Problems on a nanobody interface with the protein PhnH

A single tyrosine stands out on the surface of this target, the phosphonate C-P lyase system protein PhnH from Holdemania. It sits on a helix, offering both an aromatic ring and a hydroxyl, and greasy, polar and acidic residues lie around it. The binder is a nanobody.

Target sequence: MNKEQVYSLHRVYRKVLDAMARPGTIQSLQEESAMIRLDGGCLPAAQCLIQLLLDADTTFCAFSADEALERKISQLTYCPIRPLEKAAYVLVTKSVAAALPSVIEQVSGGTLEDPQLGATLIVECSALKSGGELVLKGPGIQEAVRCQIETRAGWIEARAEKNAEFPLGVDLIFVDPKGQLLCLPRTTQISKEAEAWPM

Starting nanobody sequence: QVQLQESGGGLVQAGGSLRLSCAGSGRTSRLRWTAWFRQAPGKEREFVSSIKRRSNMIVYRDSVKGRFTIARDNAANAVYLQMNSLKPEDTAVYYCAASERFSRYDYWGQGTQVTVSS

Predicted complex (target, then binder):
């Protein structure tokens, strides 16, 4: 890895750290994504996260219409592939966005002894800053934050069920084709704009 | 099942140096990142530096780059933060944190006070 790629990964690191600390805020990986050339199968921003997060000391699986993607990622990162229910990182590409609710249901949410075993999902969406408006609350949010994530329906409900009992659950990292990044830790509460608020 | 303990804090004059240590115990074999954060009174906790276990990838907050050095001693199961050219603005409680997945720091120490006087 050359010096420019190393500096790029340092910026990706800082941006993911910030996005996790302030859920629902947008970070841009556009500069970092422009420096990565992909054979296809996943978004350039997803590849930035793959290079940052995956190595021989963790595990993953990937869902894509590109059947070769998972093997290519494993060869690039030396990260071993594991079954969905045991993988630490799970990539869900835009090509199979409809699978996200089912993937969330099947991934590890951790155990009470080892809640850190809950999966982190890297999710490609159609767009950030468009789609139905969501209201976020929880750690890292003063009162409420609004965000928009354009993708197939059903993931919010599946996530709510998976994350129902703290400290168990999963963390989600969304990226879009413009290189935008948004994080939803398991502790973030999500409601749809049209839902009635509890009194 | 991981415990982190910071040491090495104290009072130092501006321009001086301190070396912080973070000792890990318990199931540390799965930790992939160790980081230092700091928090001054009335301010949000902020990132200072981190080191990845295998690749020796090291990241610094811009304001400490060139003055602070993070290092890992695998035999001692410890991470160090060498702080040189200290400034009053570096005054804070310094926390060691560790993660199996860098996006979440699951384990935190109790903190060690660093005070830099004018």
């Amino acid at each position: 890895m050359n010096k420019e790629q190393v500096y790029s990964l340092h910026r990706v690191y800082r941006k993911v750290l910030d996005a996790m600390a302030r859920p629902g805020t947008i970070q841009s990986l556009q500069e970092e994504s422009a420096m990565i050339r992909l054979d296809g199968g996943c978004l350039p921003a997803a590849q930035c996260l793959i290079q940052l997060l995956l190595d021989a000391d963790t595990t993953f699986c990937a869902f894509s219409a590109d059947e070769a993607l998972e093997r290519k990622i494993s060869q690039l990162t030396y990260c071993p592939i594991r079954p969905l229910e045991k993988a630490a990182y799970v990539l869900v590409t835009k090509s199979v966005a409809a699978a996200l609710p089912s993937v969330i249901e099947q991934v590890s949410g951790g155990t009470l002894e080892d809640p850190q075993l809950g999966a982190t999902l890297i999710v490609e969406c159609s767009a950030l800053k468009s789609g139905g408006e969501l209201v976020l609350k929880g750690p890292g949010i003063q009162e409420a934050v609004r965000c928009q994530i354009e993708t197939r329906a059903g993931w919010i409900e599946a996530r709510a069920e998976k994350n129902a009992e703290f400290p168990l659950g999963v963390d989600l990292i969304f990226v879009d084709p413009k290189g935008q990044l948004l994080c939803l830790p398991r502790t973030t509460q999500i409601s749809k704009e049209a839902e009635a608020w509890p009194m | 099942q991981v415990q982190l303990q910071e040491s090495g804090g104290g009072l130092v004059q501006a321009g001086g140096s301190l070396r912080l240590s973070c000792a890990g115990s318990g199931r540390t074999s799965r930790l992939r990142w160790t980081a230092w954060f700091r928090q001054a009174p009335g301010k949000e906790r902020e990132f200072v530096s981190s080191i990845k276990r295998r690749s020796n990838m090291i990241v610094y907050r811009d304001s400490v780059k060139g003055r602070f050095t993070i290092a890992r001693d695998n035999a001692a199961n410890a991470v160090y933060l060498q702080m040189n050219s200290l400034k009053p603005e570096d005054t804070a409680v310094y926390y060691c944190a560790a993660s199996e997945r860098f996006s979440r720091y699951d384990y935190w120490g109790q903190g060690t006070q660093v005070t830099v006087s004018s």

Every structure and every gain or loss below is computed by a structure prediction model, not measured. Nanobody residues are numbered sequentially along the chain shown.

The tyrosine is Y13 of the target. In the starting design, nanobody residues W33, F47, V59 and F102 pack against it, while S50 and Y105 hydrogen-bond to it. To one side lie the target's acidic D55 and D57, near the nanobody's K52 and R54. To the other lie the target's A88, Y89, Q116 and G118, met by the third binding loop, CDR3. Each problem below changes the best design so far.

Problem 1. R101 in CDR3 packs on the target's A88, Y89 and L117, and its side chain hydrogen-bonds to the backbone of G118. What does R101H do?

Solution. R101H leaves predicted binding about the same, so the best design so far stays as it is. H101 keeps only the packing on the target's Y89. The lost contacts would suggest a penalty, and the model shows none; the contacts do not explain why.

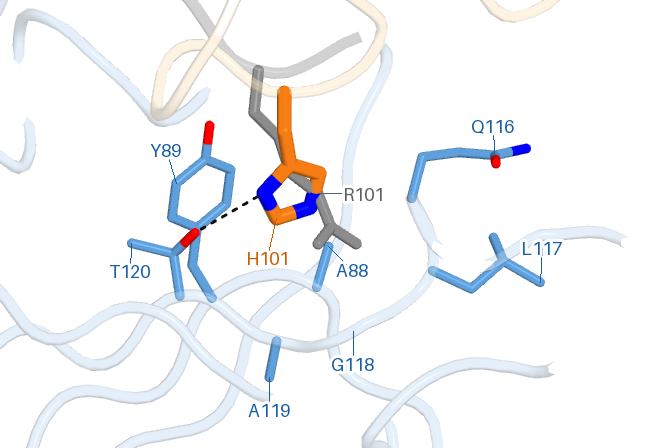
The substitution R101H, with the old side chain in gray, the new one in orange and target residues including A88, Y89, L117 and G118 in blue. These views use one predicted model apiece and draw its polar contacts as dashes; the discussion ignores those that don't recur across predictions.

Problem 2. R32 in CDR1 packs on the target's D57 and T58, and E100 in CDR3 hydrogen-bonds to Q116. What happens with R32W and E100L together?

Solution. The pair is predicted to be badly damaging and is not kept. The model no longer places either new side chain with confidence, so there are no new contacts to read. One likely factor is the loss of arginine's positive charge beside the acidic D57, but this variant cannot separate the two substitutions.

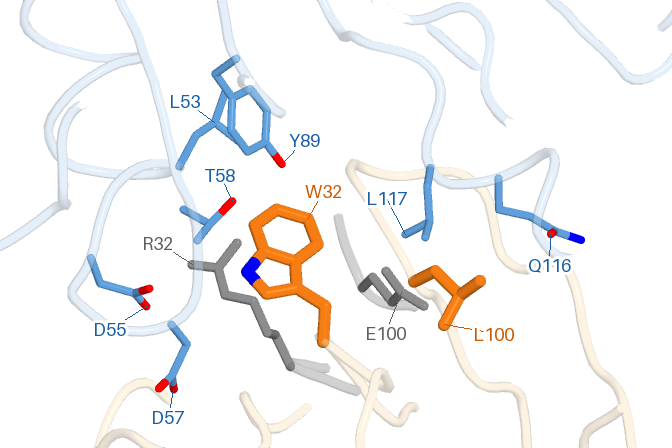
The substitutions R32W and E100L, near target residues D55, D57, T58 and Q116.

Problem 3. Four substitutions arrive at once: R54Y in CDR2, and F102Y, R104Q and Y105M in CDR3. R54 forms a salt bridge with the target's D57; F102 packs among Y13, V16, L17, L52 and L53; R104 sits near R186, another positive charge; Y105 hydrogen-bonds to Y13 and packs on L17. Is the set tolerated?

Solution. No: this variant is far less likely to bind, by the model, and is dropped. None of the four new side chains has a reliable predicted position. Losing the charge pairing between R54 and the target's D57 may contribute, though the blame cannot be divided among the four.

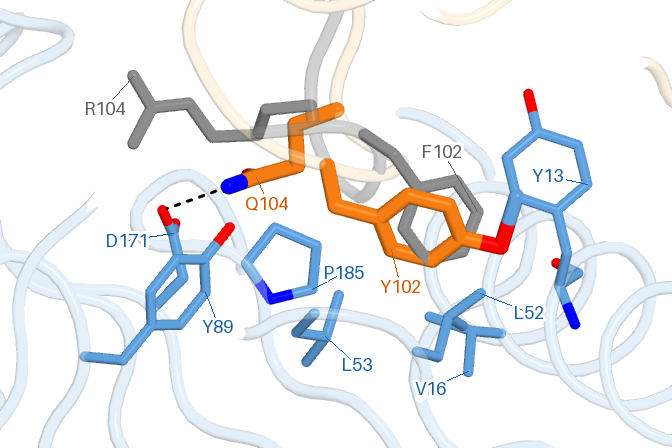
The substitutions F102Y and R104Q, near target residues Y13, V16, L52, L53 and D171.

Problem 4. The same CDR3 loop is now changed by R101K and F102L. Do a different positive residue and a smaller greasy one suit the target?

Solution. A predicted gain follows, and both substitutions are carried forward. K101 packs on the target's A88 and Y89, and its side chain hydrogen-bonds to the backbone of both A88 and G118. L102 gives up L17 but still packs on Y13, V16, L52 and L53. Probably the pair works because charge is kept at one position and greasiness at the other; which substitution matters more is unknown.

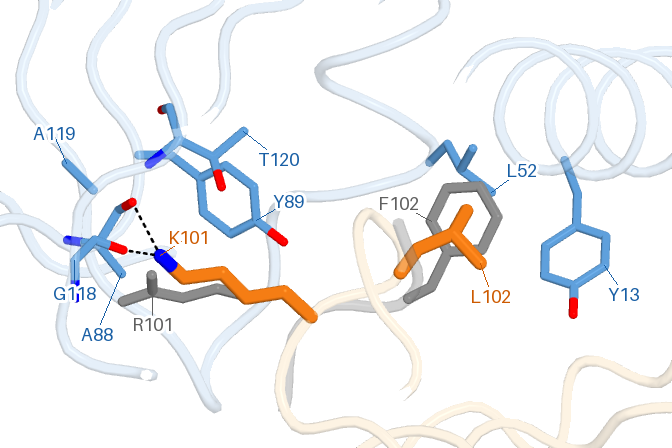
The substitutions R101K and F102L, near target residues Y13, L52, A88, Y89 and G118.

Problem 5. Next come W33F in CDR1 and N56G, M57I and I58T in CDR2. W33 packs on the target's Y13 and L52, N56 has no steady contact, M57 packs on L9, H10 and L52, and the backbone of I58 hydrogen-bonds to H10. What does the model say?

Solution. The set is predicted to be advantageous and becomes part of the best design so far. F33 still packs on the target's Y13, and I57 packs on L9, H10 and Y13. T58 keeps its backbone hydrogen bond to H10 and adds one from its side chain. That added polar contact may help, but the four substitutions are not tested apart, and a salt bridge from R30 to the target's D114 is lost.

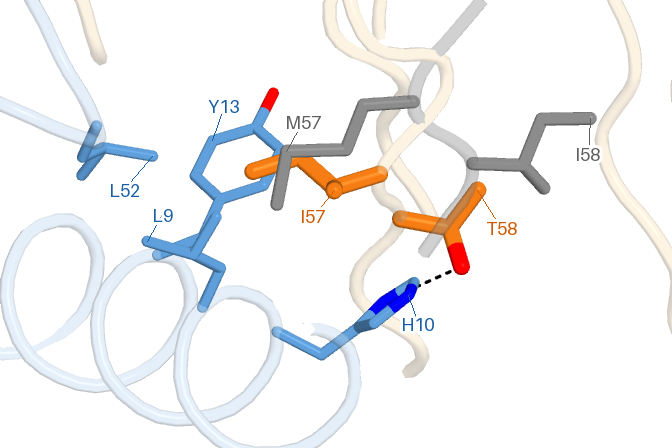
The substitutions M57I and I58T, near target residues L9, H10, Y13 and L52.

Problem 6. By now R32 forms a salt bridge with the target's D55, hydrogen-bonds to Y89 and to the backbone of L53, and packs on D57 and T58. What do R32A and K101F do together?

Solution. They bring a large predicted loss, and neither is kept. F101 packs on the target's A88, Y89, Q116 and L117, a broader greasy contact than lysine's, although its hydrogen bond to G118 is gone. A32 reaches nothing steadily. The likelier cause is the charge and hydrogen bonding lost at position 32, but K101F may share in it.

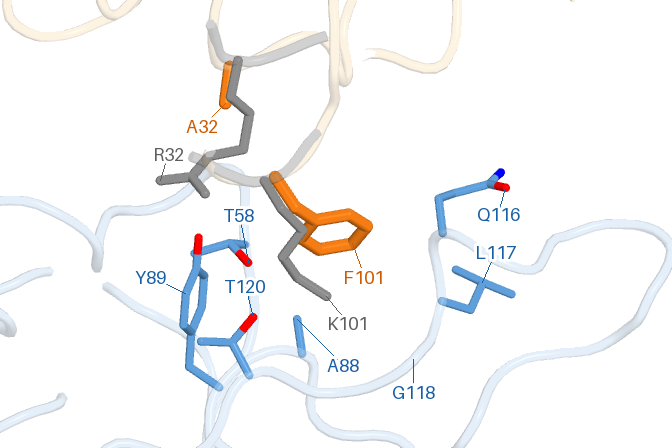
The substitutions R32A and K101F, near target residues T58, A88, Y89, Q116 and L117.

Problem 7. In CDR2, R54 packs on the target's D55 and forms a salt bridge with D57, while V59 packs on Y13, R14 and L17. Try R54G with V59I.

Solution. Binding is predicted to fall far, and the best design so far is unchanged. G54 has no side chain to pair with the target's acids, which is the simplest reading of the loss. I59 keeps Y13 and R14 but loses L17, so its part stays open.

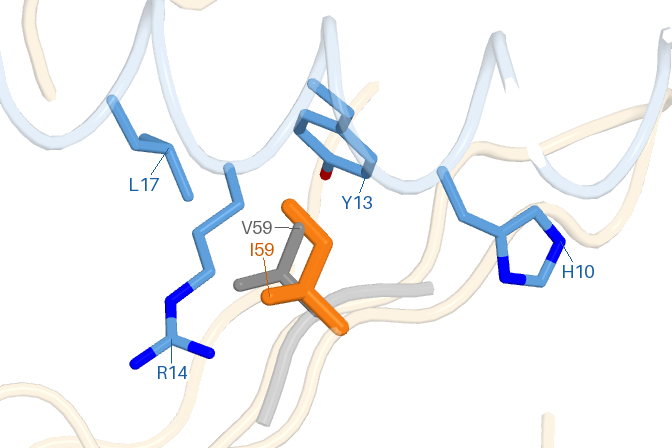
The substitution V59I, near target residues H10, Y13, R14 and L17.

Problem 8. S50 in CDR2 hydrogen-bonds to the target's Y13. In CDR3, R104 lies near R186, while Y105 and D106 make only slight contact with L17 and Q116. What follows from S50D, R104H, Y105Q and D106N?

Solution. By the model this variant is far less likely to bind, and it is set aside. Yet D50 still hydrogen-bonds to the target's Y13, H104 hydrogen-bonds to D171, and N106 packs on Q116. Only Q105 ends up without a steady contact. The contacts do not account for so large a loss.

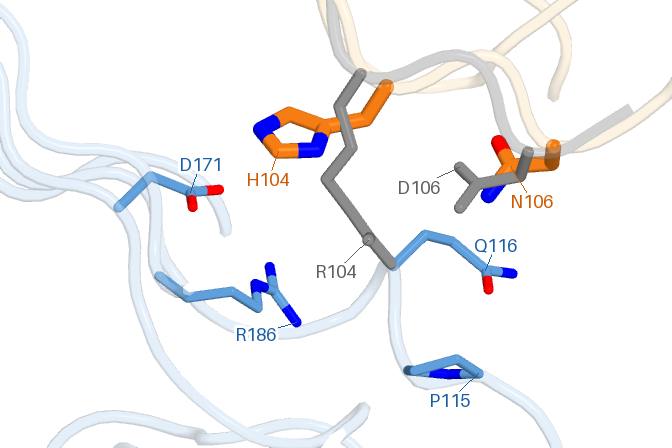
The substitutions R104H and D106N, near target residues Q116, D171 and R186.

Problem 9. Y105 only grazes the target's L17. What does a larger aromatic, Y105W, do there?

Solution. Y105W alone gives a predicted gain and is carried forward. W105 packs properly on the target's L17, plausibly because its larger greasy surface suits a leucine. Elsewhere K52 gains a hydrogen bond to the backbone of L52, while T58 loses its side-chain bond to H10.

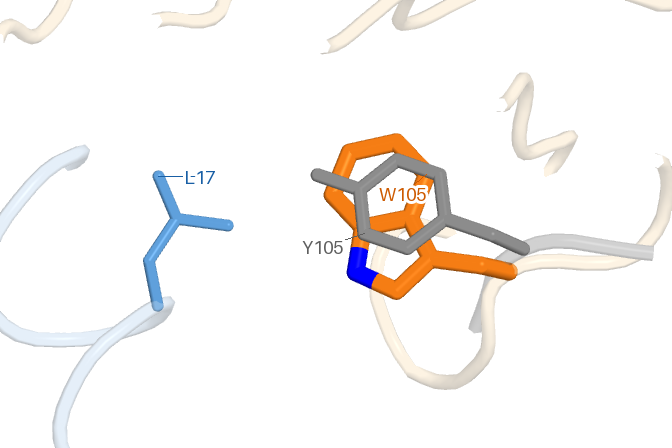
The substitution Y105W, near target residue L17.

Problem 10. R104 still sits near the target's R186, positive beside positive. Does R104G bring relief?

Solution. It makes no real difference to predicted binding, so R104 stays. G104 touches nothing steadily, and the repulsion removed with the arginine seems to have cost little.

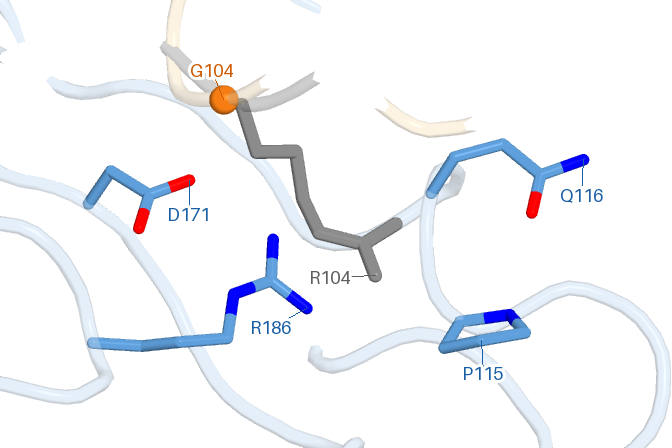
The substitution R104G, near target residues Q116, D171 and R186.

Problem 11. Position 32 returns with a ring that can still hydrogen-bond: R32H, alongside T58S in CDR2. Is histidine enough?

Solution. The model predicts a large loss, and neither substitution is kept. H32 packs on the target's D57 and T58 and hydrogen-bonds to the backbone of D57, but loses D55, Y89 and L53. S58 keeps the backbone hydrogen bond to H10. Histidine is mostly uncharged at neutral pH, so a weaker hold on the acidic patch is a fair inference, though T58S is not cleared.

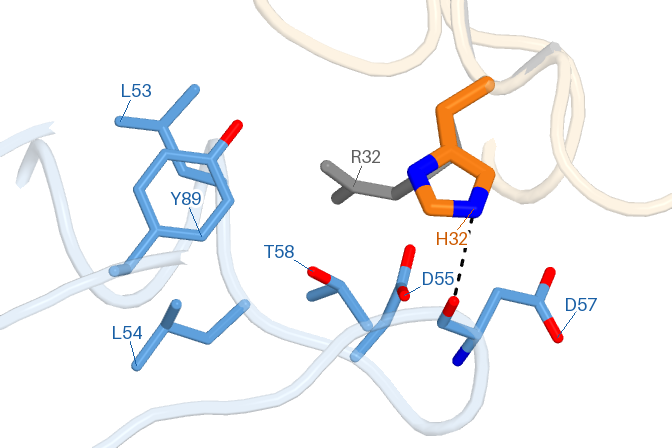
The substitution R32H, near target residues L53, D55, D57, T58 and Y89.

Problem 12. Now R32N, R53I, I57H and L102M come together. R53 forms a salt bridge with the target's D57, I57 packs on L9, H10 and Y13, and L102 packs on Y13, V16, L17 and L53. What is the result?

Solution. This variant is predicted to be severely damaging and is discarded. The model has no dependable placement for any of the four new side chains. Two positive charges vanish beside the target's D55 and D57, which may weigh heavily, but the set cannot be untangled.

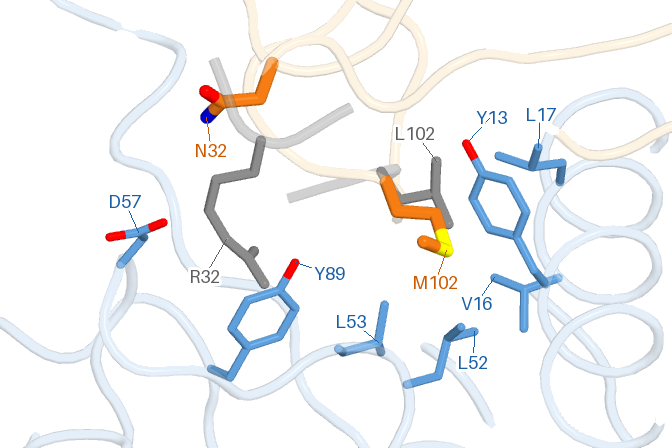
The substitutions R32N and L102M, near target residues Y13, V16, L53, D57 and Y89.

Problem 13. R30I and T34S fall in CDR1, E100I and R104P in CDR3. R30 only brushes the target's Q116 and L117, T34 has no steady contact, and E100 packs on Q116. Does the model accept them?

Solution. A plain predicted loss follows, so all four are left out. I100 still packs on the target's Q116, and P104 just grazes D171. The salt bridge between R53 and D57 disappears, as do backbone hydrogen bonds from I51 to Y13 and from K101 to Y89. These losses may matter, but no single substitution can be blamed.

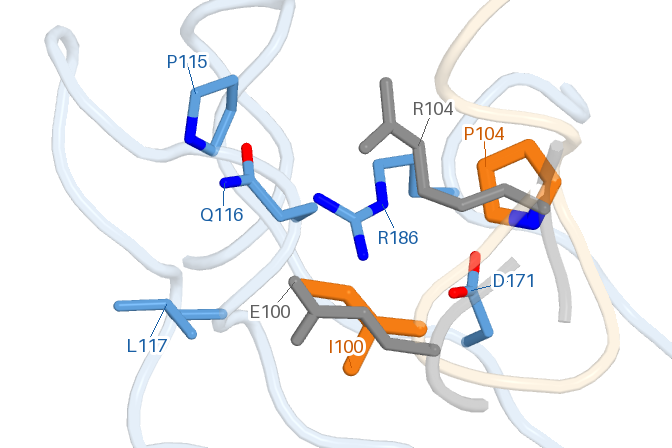
The substitutions E100I and R104P, near target residues Q116, L117, D171 and R186.

Problem 14. R30I appears again, now with S55G in CDR2 and S99A and E100V in CDR3. S55 and S99 have no steady contact with the target. Does the new company matter?

Solution. This time the model predicts a gain, and all four substitutions are carried forward. V100 packs on the target's Q116, R27 regains a salt bridge with D114, and K52 packs on L52. The same three contacts vanish as in the previous variant, so their loss alone cannot decide the outcome. R30I is evidently tolerated in this setting; what drives the gain is unclear.

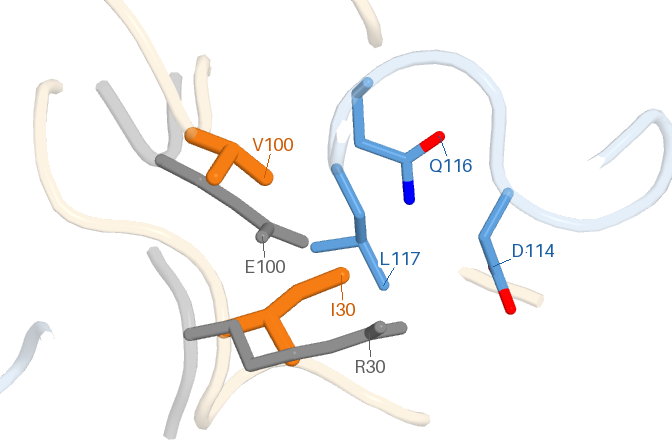
The substitutions R30I and E100V, near target residues D114, Q116 and L117.

Problem 15. S50 hydrogen-bonds to the target's Y13 and packs on it. What does S50K do?

Solution. S50K, tested alone, is predicted to be highly damaging, and S50 remains. Lysine's position is not predicted with any confidence. A long, charged side chain probably suits this spot beside the tyrosine poorly, where a small one fits.

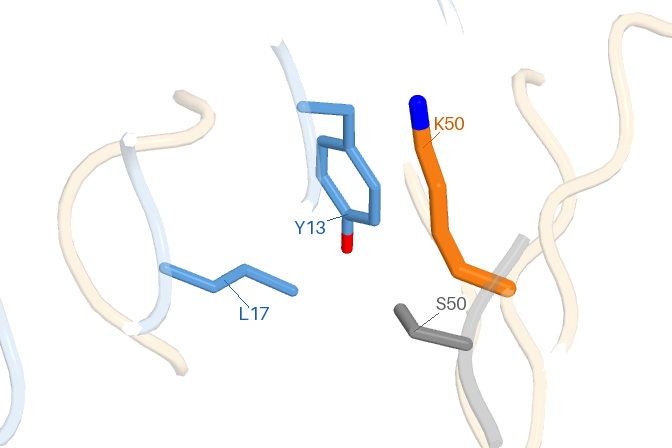
The substitution S50K, near target residues Y13 and L17.

Problem 16. F33 packs on the target's Y13. Can a smaller greasy residue replace it, as in F33V?

Solution. It cannot, by the model: the predicted loss is large, and F33 stays. V33 has no trustworthy placement. Valine is greasy but has no aromatic ring, which is the likely shortfall against the tyrosine.

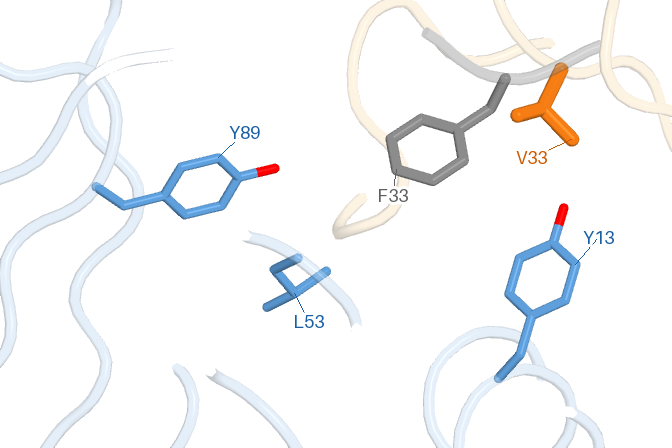
The substitution F33V, near target residues Y13, L53 and Y89.

The best design overall is the one reached with R30I, S55G, S99A and E100V, built on the earlier gains. It is predicted to bind far better than the starting design.

Final nanobody sequence: QVQLQESGGGLVQAGGSLRLSCAGSGRTSILRFTAWFRQAPGKEREFVSSIKRRGGITVYRDSVKGRFTIARDNAANAVYLQMNSLKPEDTAVYYCAAAVKLSRWDYWGQGTQVTVSS

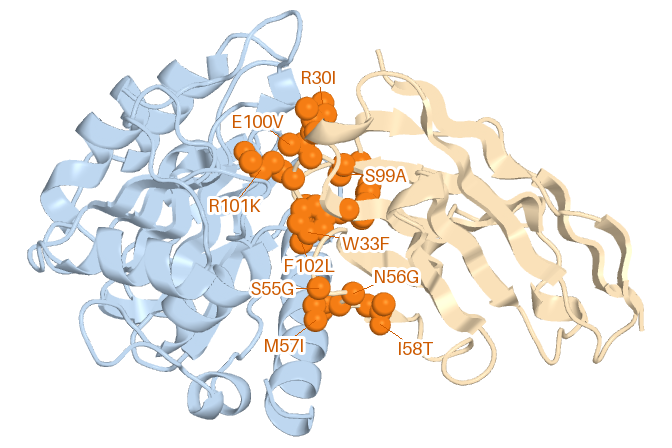
The whole final complex, with the target in pale blue, the binder in pale orange and the side chains that differ from the start as orange spheres.

What does this target want from a binder? Around its Y13, the predictions favor an aromatic at position 33, since phenylalanine serves and valine alone fails, and a small, neutral serine at 50. Lysine fails there alone, and aspartate appears only in a losing set. Against the target's D55 and D57, they favor arginine at 32 and 54. Every variant replacing either one loses heavily, though always with other substitutions present.

In CDR3, the predictions favor tryptophan at 105 against the target's L17, the clearest single gain. Lysine at 101, reaching A88 and G118, and leucine at 102, packing near Y13, arrive together in a gain, so their shares are uncertain. Valine at 100 and the CDR2 pair I57 and T58, which meet L9 and H10, also come from winning sets and carry the same doubt. Position 104 appears undemanding, since glycine there changes little. The main things to avoid are stripping positive charge from the side facing the acids, crowding position 50, and giving up the aromatic ring at 33.